Fitting a nanobody to a RelE/ParE family toxin

A histidine on one of the target's helices sat among nanobody side chains in the starting model, with a leucine, a threonine and a methionine farther along the same face. The target was a bacterial RelE/ParE family toxin from a type II toxin-antitoxin system. Every structure and binding effect described here was predicted by computation, and none was measured.

Target sequence: MIISFKHKGLQAFFETGSTAGIQPKHAQKLHLLLTTLNMVSDVAEMDMPGWNLHPLKGDLSGHWSVKVNANWRLTFKFENGDAEIVNYQDYH

Starting nanobody: EVQLVESGGGLVQPGRSLTLSCAASGFTISENYMGWYRQAPGKQRELVAAIGRKITSYADSVKGRFTISRDNAKNSIYLQMNSLRPEDTALYYCAAYVFSERRDYWGQGTQVTVSS

Co-folded model of the target and the binder:
């Protein structure tokens, strides 16, 4: 399950449905991604068509990325069935 | 005790419709996350449709064909499945995430088989 967020606006969206801290056009995709991430026990379950699940390197070793859209990513650390440091950012 | 009970599965022909129901007890659904998942043989379980406080979302494979809805008075969610295809054949689960408990709950599943 998700146990922590880096992005406070994303946390508010997940917990309350408020879109004030995210781009509203991403709300449906973020809802799908966060709902799935909260319920999976293995990160491989995030490997759905079009999500482009891949591991990150260096200082972000143990972190993963999935695609929100062409430019935006959801990133997280995944360990022992839990997602941590869940972040949402523009990767231009 | 939290329970989720699915119903409405069955055998149907391609192009037809089904409505799945999930009755919840032991918690109030209006403040919690609810969703429909499916698992076909040999495949990973996938989220089909999710309903939060103010938003619904759908897997790309079912967008435009499936609709999730909630009836708070009956403490139930539904999945309207239209234009069914053989690839929709799966065991369909109702699931909940209860925020106050920080815990997920799963139903037993209801089988949907789409075959000519």
């Amino acid at each position: 399950m998700i146990i922590s967020f880096k992005h406070k606006g994303l946390q508010a969206f997940f917990e309350t449905g408020s879109t004030a801290g995210i781009q509203p056009k991403h709300a449906q995709k973020l809802h799908l991604l966060l709902t799935t991430l909260n319920m999976v026990s293995d990160v491989a379950e995030m490997d759905m068509p079009g999500w482009n699940l891949h591991p990150l390197k260096g200082d972000l070793s143990g972190h993963w990325s999935v695609k929100v859209n062409a430019n935006w990513r959801l990133t997280f650390k995944f360990e022992n069935g839990d997602a941590e440091i869940v972040n949402y950012q523009d990767y231009h | 005790e939290v329970q989720l009970v699915e119903s409405g599965g069955g055998l149907v022909q391609p192009g037809r419709s089904l409505t799945l129901s999930c009755a919840a007890s032991g918690f109030t659904i209006s403040e919690n996350y609810m969703g429909w998942y499916r698992q076909a043989p040999g495949k990973q379980r996938e989220l089909v449709a999710a309903i939060g406080r103010k938003i619904t979302s759908y897997a790309d494979s079912v967008k435009g064909r499936f609709t999730i809805s909630r009836d708070n008075a009956k403490n139930s969610i539904y999945l309207q499945m239209n234009s069914l295809r053989p690839e929709d054949t799966a065991l369909y689960y109702c699931a909940a995430y209860v925020f106050s408990e920080r815990r997920d709950y799963w139903g037993q599943g209801t089988q949907v088989t789409v075959s000519s």

Numbering ran sequentially along each chain and followed no antibody convention. All swaps were made in the nanobody, each on the best design so far.

The first mutant changed A to S at position 50 in CDR2, where alanine grazed the target's H31 and T35. Grafting this swap onto the starting design was predicted to loosen its grip greatly. No reliable binding pose emerged, so there were no new contacts to inspect. Perhaps a hydroxyl was costly to bury in this spot.

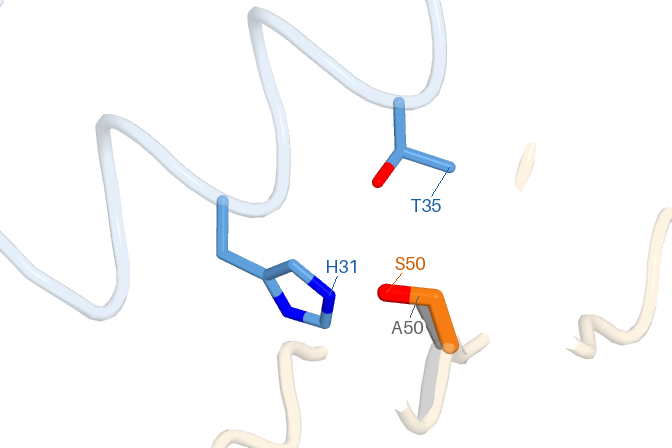
A to S at position 50, overlaid on the earlier pose, with the old side chain gray, the new one orange and target H31 and T35 blue. Throughout, dashed lines are the polar contacts of just the one model drawn; only those that persist from model to model count as bonds in the text.

D to W at position 104 in CDR3 replaced an aspartate that rested against target M39. This mutant was flagged as probably far looser than the best design so far. The model could not place it with confidence, possibly because the large indole ring had no room beside the methionine.

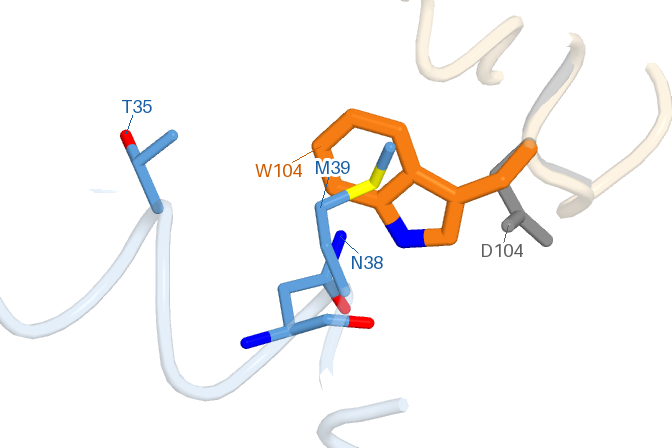
D to W at position 104, overlaid on the earlier pose near target T35, N38 and M39.

Y to E at position 33 in CDR1 replaced a tyrosine lying against target H31. According to the structural model, the swap greatly increased binding, and it was carried forward. The glutamate formed hydrogen bonds to target H31 and T35. Histidine and threonine can both donate hydrogen bonds to a carboxylate, which probably suited this polar patch better than an aromatic ring had.

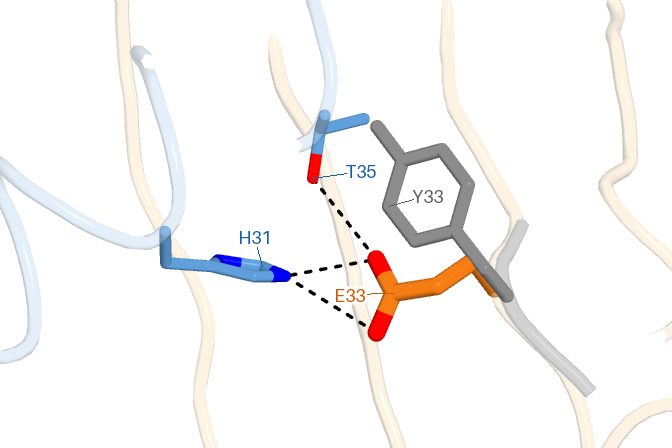
Y to E at position 33, with target H31 and T35.

F to Y at position 99 added a hydroxyl to a CDR3 ring that touched target F14 and E15. Grafting it on left the predicted grip about the same, so phenylalanine stayed. The tyrosine hydrogen-bonded to the backbone of target F14, and binder K54 met target G17. The new bond may only have repaid the cost of taking those polar groups away from water.

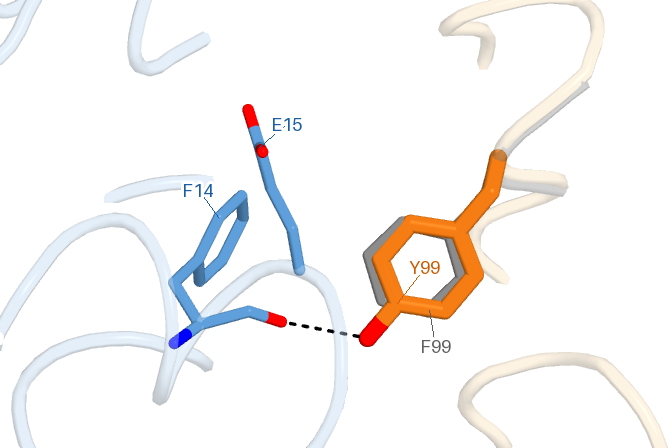
F to Y at position 99, with target F14 and E15.

A to S at position 95 altered a CDR3 alanine that just reached target M39. The prediction flagged this mutant as probably much looser. It had no dependable pose, which left the cause uncertain, although a polar group may have disturbed the packing at the base of the loop.

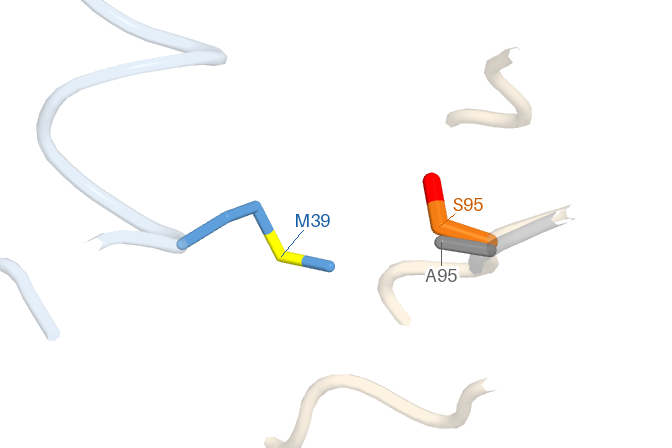
A to S at position 95, overlaid on the earlier pose near target M39.

A to Y at position 50 put a large ring in place of the alanine, which by now sat against target T35. According to the model, binding fell sharply. No convincing complex was found. Crowding was a plausible cause, though the earlier serine suggested that polarity mattered here as well as size.

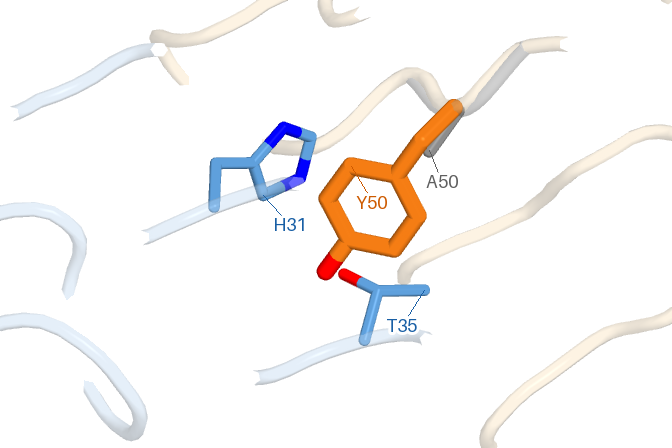
A to Y at position 50, overlaid on the earlier pose near target H31 and T35.

Y to Q at position 97 replaced a CDR3 tyrosine that leaned on target M1 and N38. Grafting in glutamine loosened the predicted grip. It hydrogen-bonded to target N38 and the backbone of T35 and lay against N38 and M39, while binder R53 lost its bond to the backbone of target E15. The new contacts apparently did not make up for losing the ring and that bond.

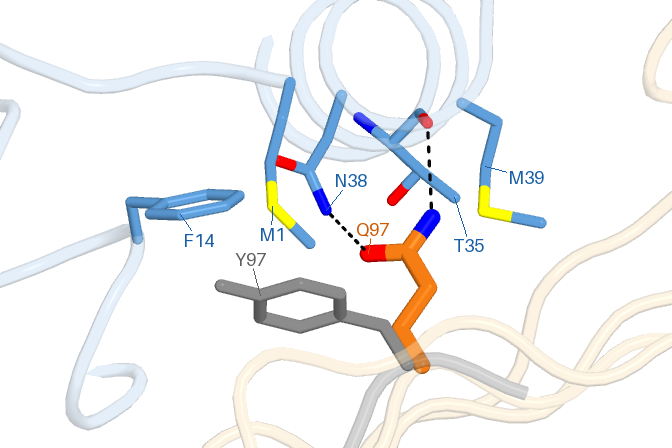
Y to Q at position 97, with target M1, F14, T35, N38 and M39.

G to N at position 52 added a side chain where CDR2 only brushed target H31. This mutant was predicted to be essentially indistinguishable from the best design so far and was not kept. The asparagine hydrogen-bonded to target H31, binder E33 and K54 gained packing against target T35 and G17 respectively, and binder A50 lost its packing against T35. These gains and losses may have cancelled.

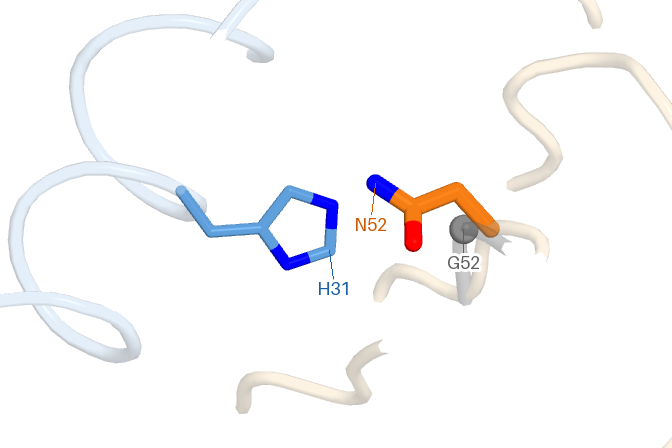
G to N at position 52, with target H31.

I to Y at position 55 changed a CDR2 isoleucine nestled against target A27, Q28 and H31. In the structural model, the swap greatly decreased binding. The mutant could not be positioned reliably, perhaps because tyrosine was too long to fit against the helix.

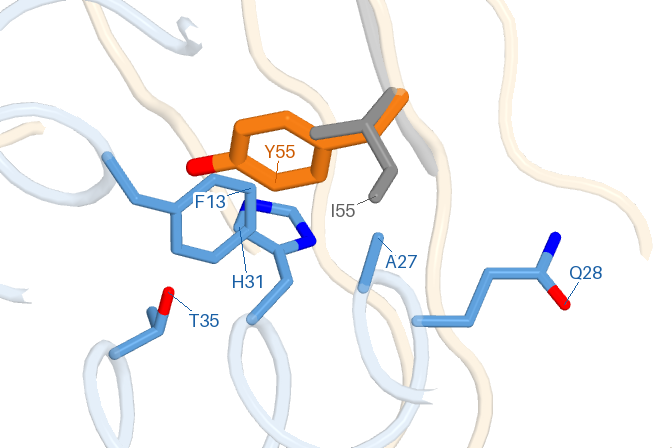
I to Y at position 55, overlaid on the earlier pose near target F13, A27, Q28 and H31.

R to T at position 53 removed a CDR2 arginine that hydrogen-bonded to the backbone of target E15. Grafting in threonine left the modelled grip essentially unchanged, and arginine stayed. The shorter side chain merely skimmed target T16, suggesting that the arginine's bond contributed little on its own.

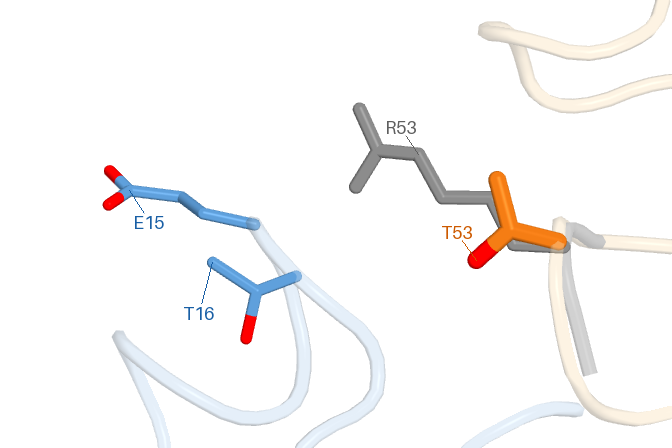
R to T at position 53, with target E15 and T16.

D to G at position 104 removed the side chain that rested on target M39. The prediction flagged this mutant as probably tighter, and it became the best design so far, with E33 retained. Glycine made only faint contact with target M1 and M39, while binder K54 settled against target G17. Taken with the tryptophan result, this suggested that neither bulk nor a carboxylate suited the space beside these methionines. Extra backbone freedom may also have helped.

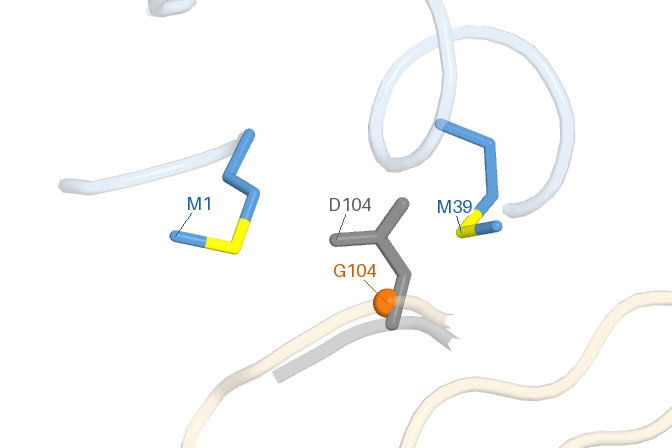
D to G at position 104, with target M1 and M39.

I to H at position 55 replaced the isoleucine, which now touched target F13 as well as A27, Q28 and H31. According to the model, binding was about the same, and isoleucine stayed. Histidine lay against target F13, G17 and H31 and hydrogen-bonded to the backbone of G17. Being smaller than tyrosine, it could apparently fit, trading some helix packing for a polar contact.

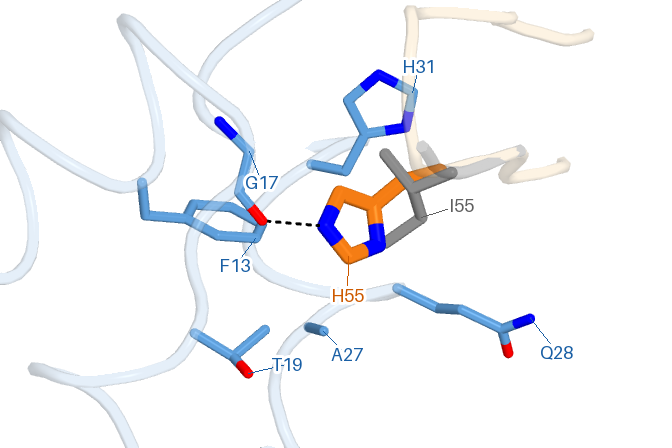
I to H at position 55, with target F13, G17, A27, Q28 and H31.

K to R at position 54 exchanged the CDR2 lysine lying against target G17. Grafting in arginine made no clear difference to the predicted grip, so lysine was retained. Arginine touched the same glycine and carried the same charge, which probably explained the tie.

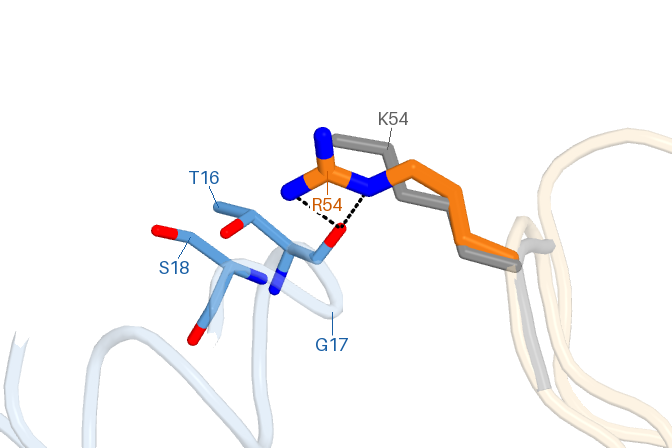
K to R at position 54, with target T16, G17 and S18.

A to L at position 50 enlarged the nonpolar side chain resting on target T35. This mutant was flagged as probably looser in the model. Leucine reached target H31, L32 and T35, but binder L47 shifted from target T35 to W51, and binder Y37 and K54 lost their packing against target M39 and G17 respectively. The added bulk seemed to displace its neighbours. Together, the serine, tyrosine and leucine mutants pointed to a position that needed to be both small and nonpolar.

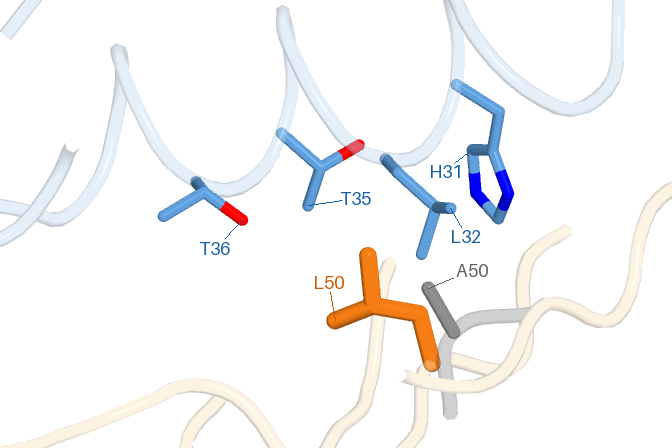
A to L at position 50, with target H31, L32, T35 and T36.

I to H at position 51 changed a CDR2 residue in only marginal contact with target H31. According to the structural model, binding was practically unaffected, and isoleucine stayed. Histidine was just as marginal, while binder S57 gained a hydrogen bond to the backbone of target Q28 and binder I55 lost its packing against target F13. These indirect changes may have offset each other.

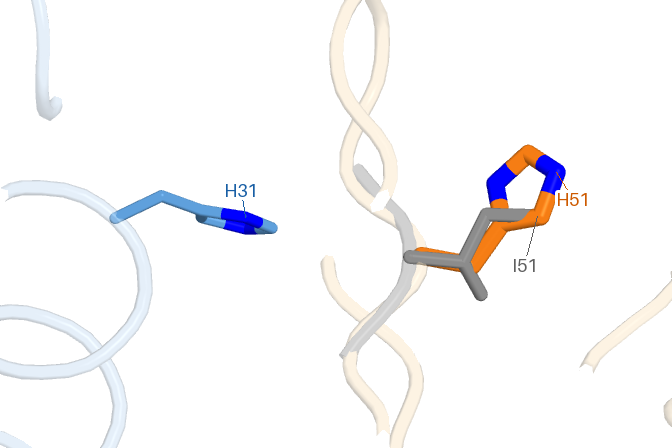
I to H at position 51, with target H31.

A to F at position 96 replaced a CDR3 alanine that scarcely reached target M39. Grafting in phenylalanine loosened the predicted grip. The new residue also only grazed M39, and binder R53 lost its bond to the backbone of target E15. Since that bond had seemed dispensable, the contacts did not explain the result.

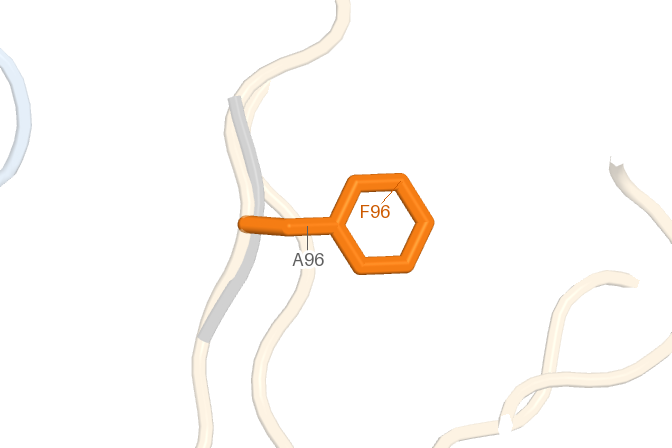
A to F at position 96, with no target residue near enough to be drawn.

The best design overall combined Y to E at position 33 with D to G at position 104. It was predicted to bind far better than the starting nanobody, and its interface was modelled with confidence.

Final nanobody: EVQLVESGGGLVQPGRSLTLSCAASGFTISENEMGWYRQAPGKQRELVAAIGRKITSYADSVKGRFTISRDNAKNSIYLQMNSLRPEDTALYYCAAYVFSERRGYWGQGTQVTVSS

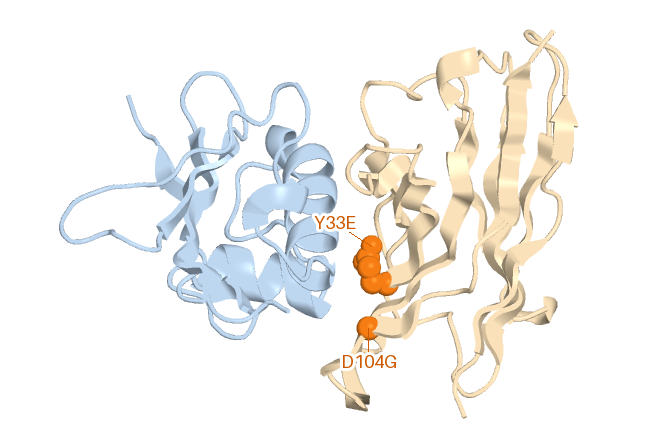
The whole final complex, with the target pale blue, the nanobody pale orange and the side chains that differ from the start shown as orange spheres.

Against this target, the predictions favored a binder that offered target H31 and T35 a hydrogen-bond acceptor, here glutamate at position 33. Along the same helix, binder I55 covered target A27, Q28 and H31 and reached F13, binder T56 and S57 hydrogen-bonded to target Q28 and H31 respectively, and binder L47 lay against target L32 and T35. Aromatic binder residues supplied much of the remaining contact, with framework Y37 and W106 on target M39, Y97 on target N38 and F99 on target F14.

The predictions also favored small residues, namely alanine at binder positions 50, 95 and 96 and glycine at 104. They disfavored serine at 50 or 95, bulky side chains at 50, 96 or 104, tyrosine at 55 and glutamine in place of the ring at 97. The swaps tried at positions 51 to 54 were tolerated without benefit, as were histidine at 55 and tyrosine at 99, so an added hydrogen bond was not by itself a reason to expect tighter binding.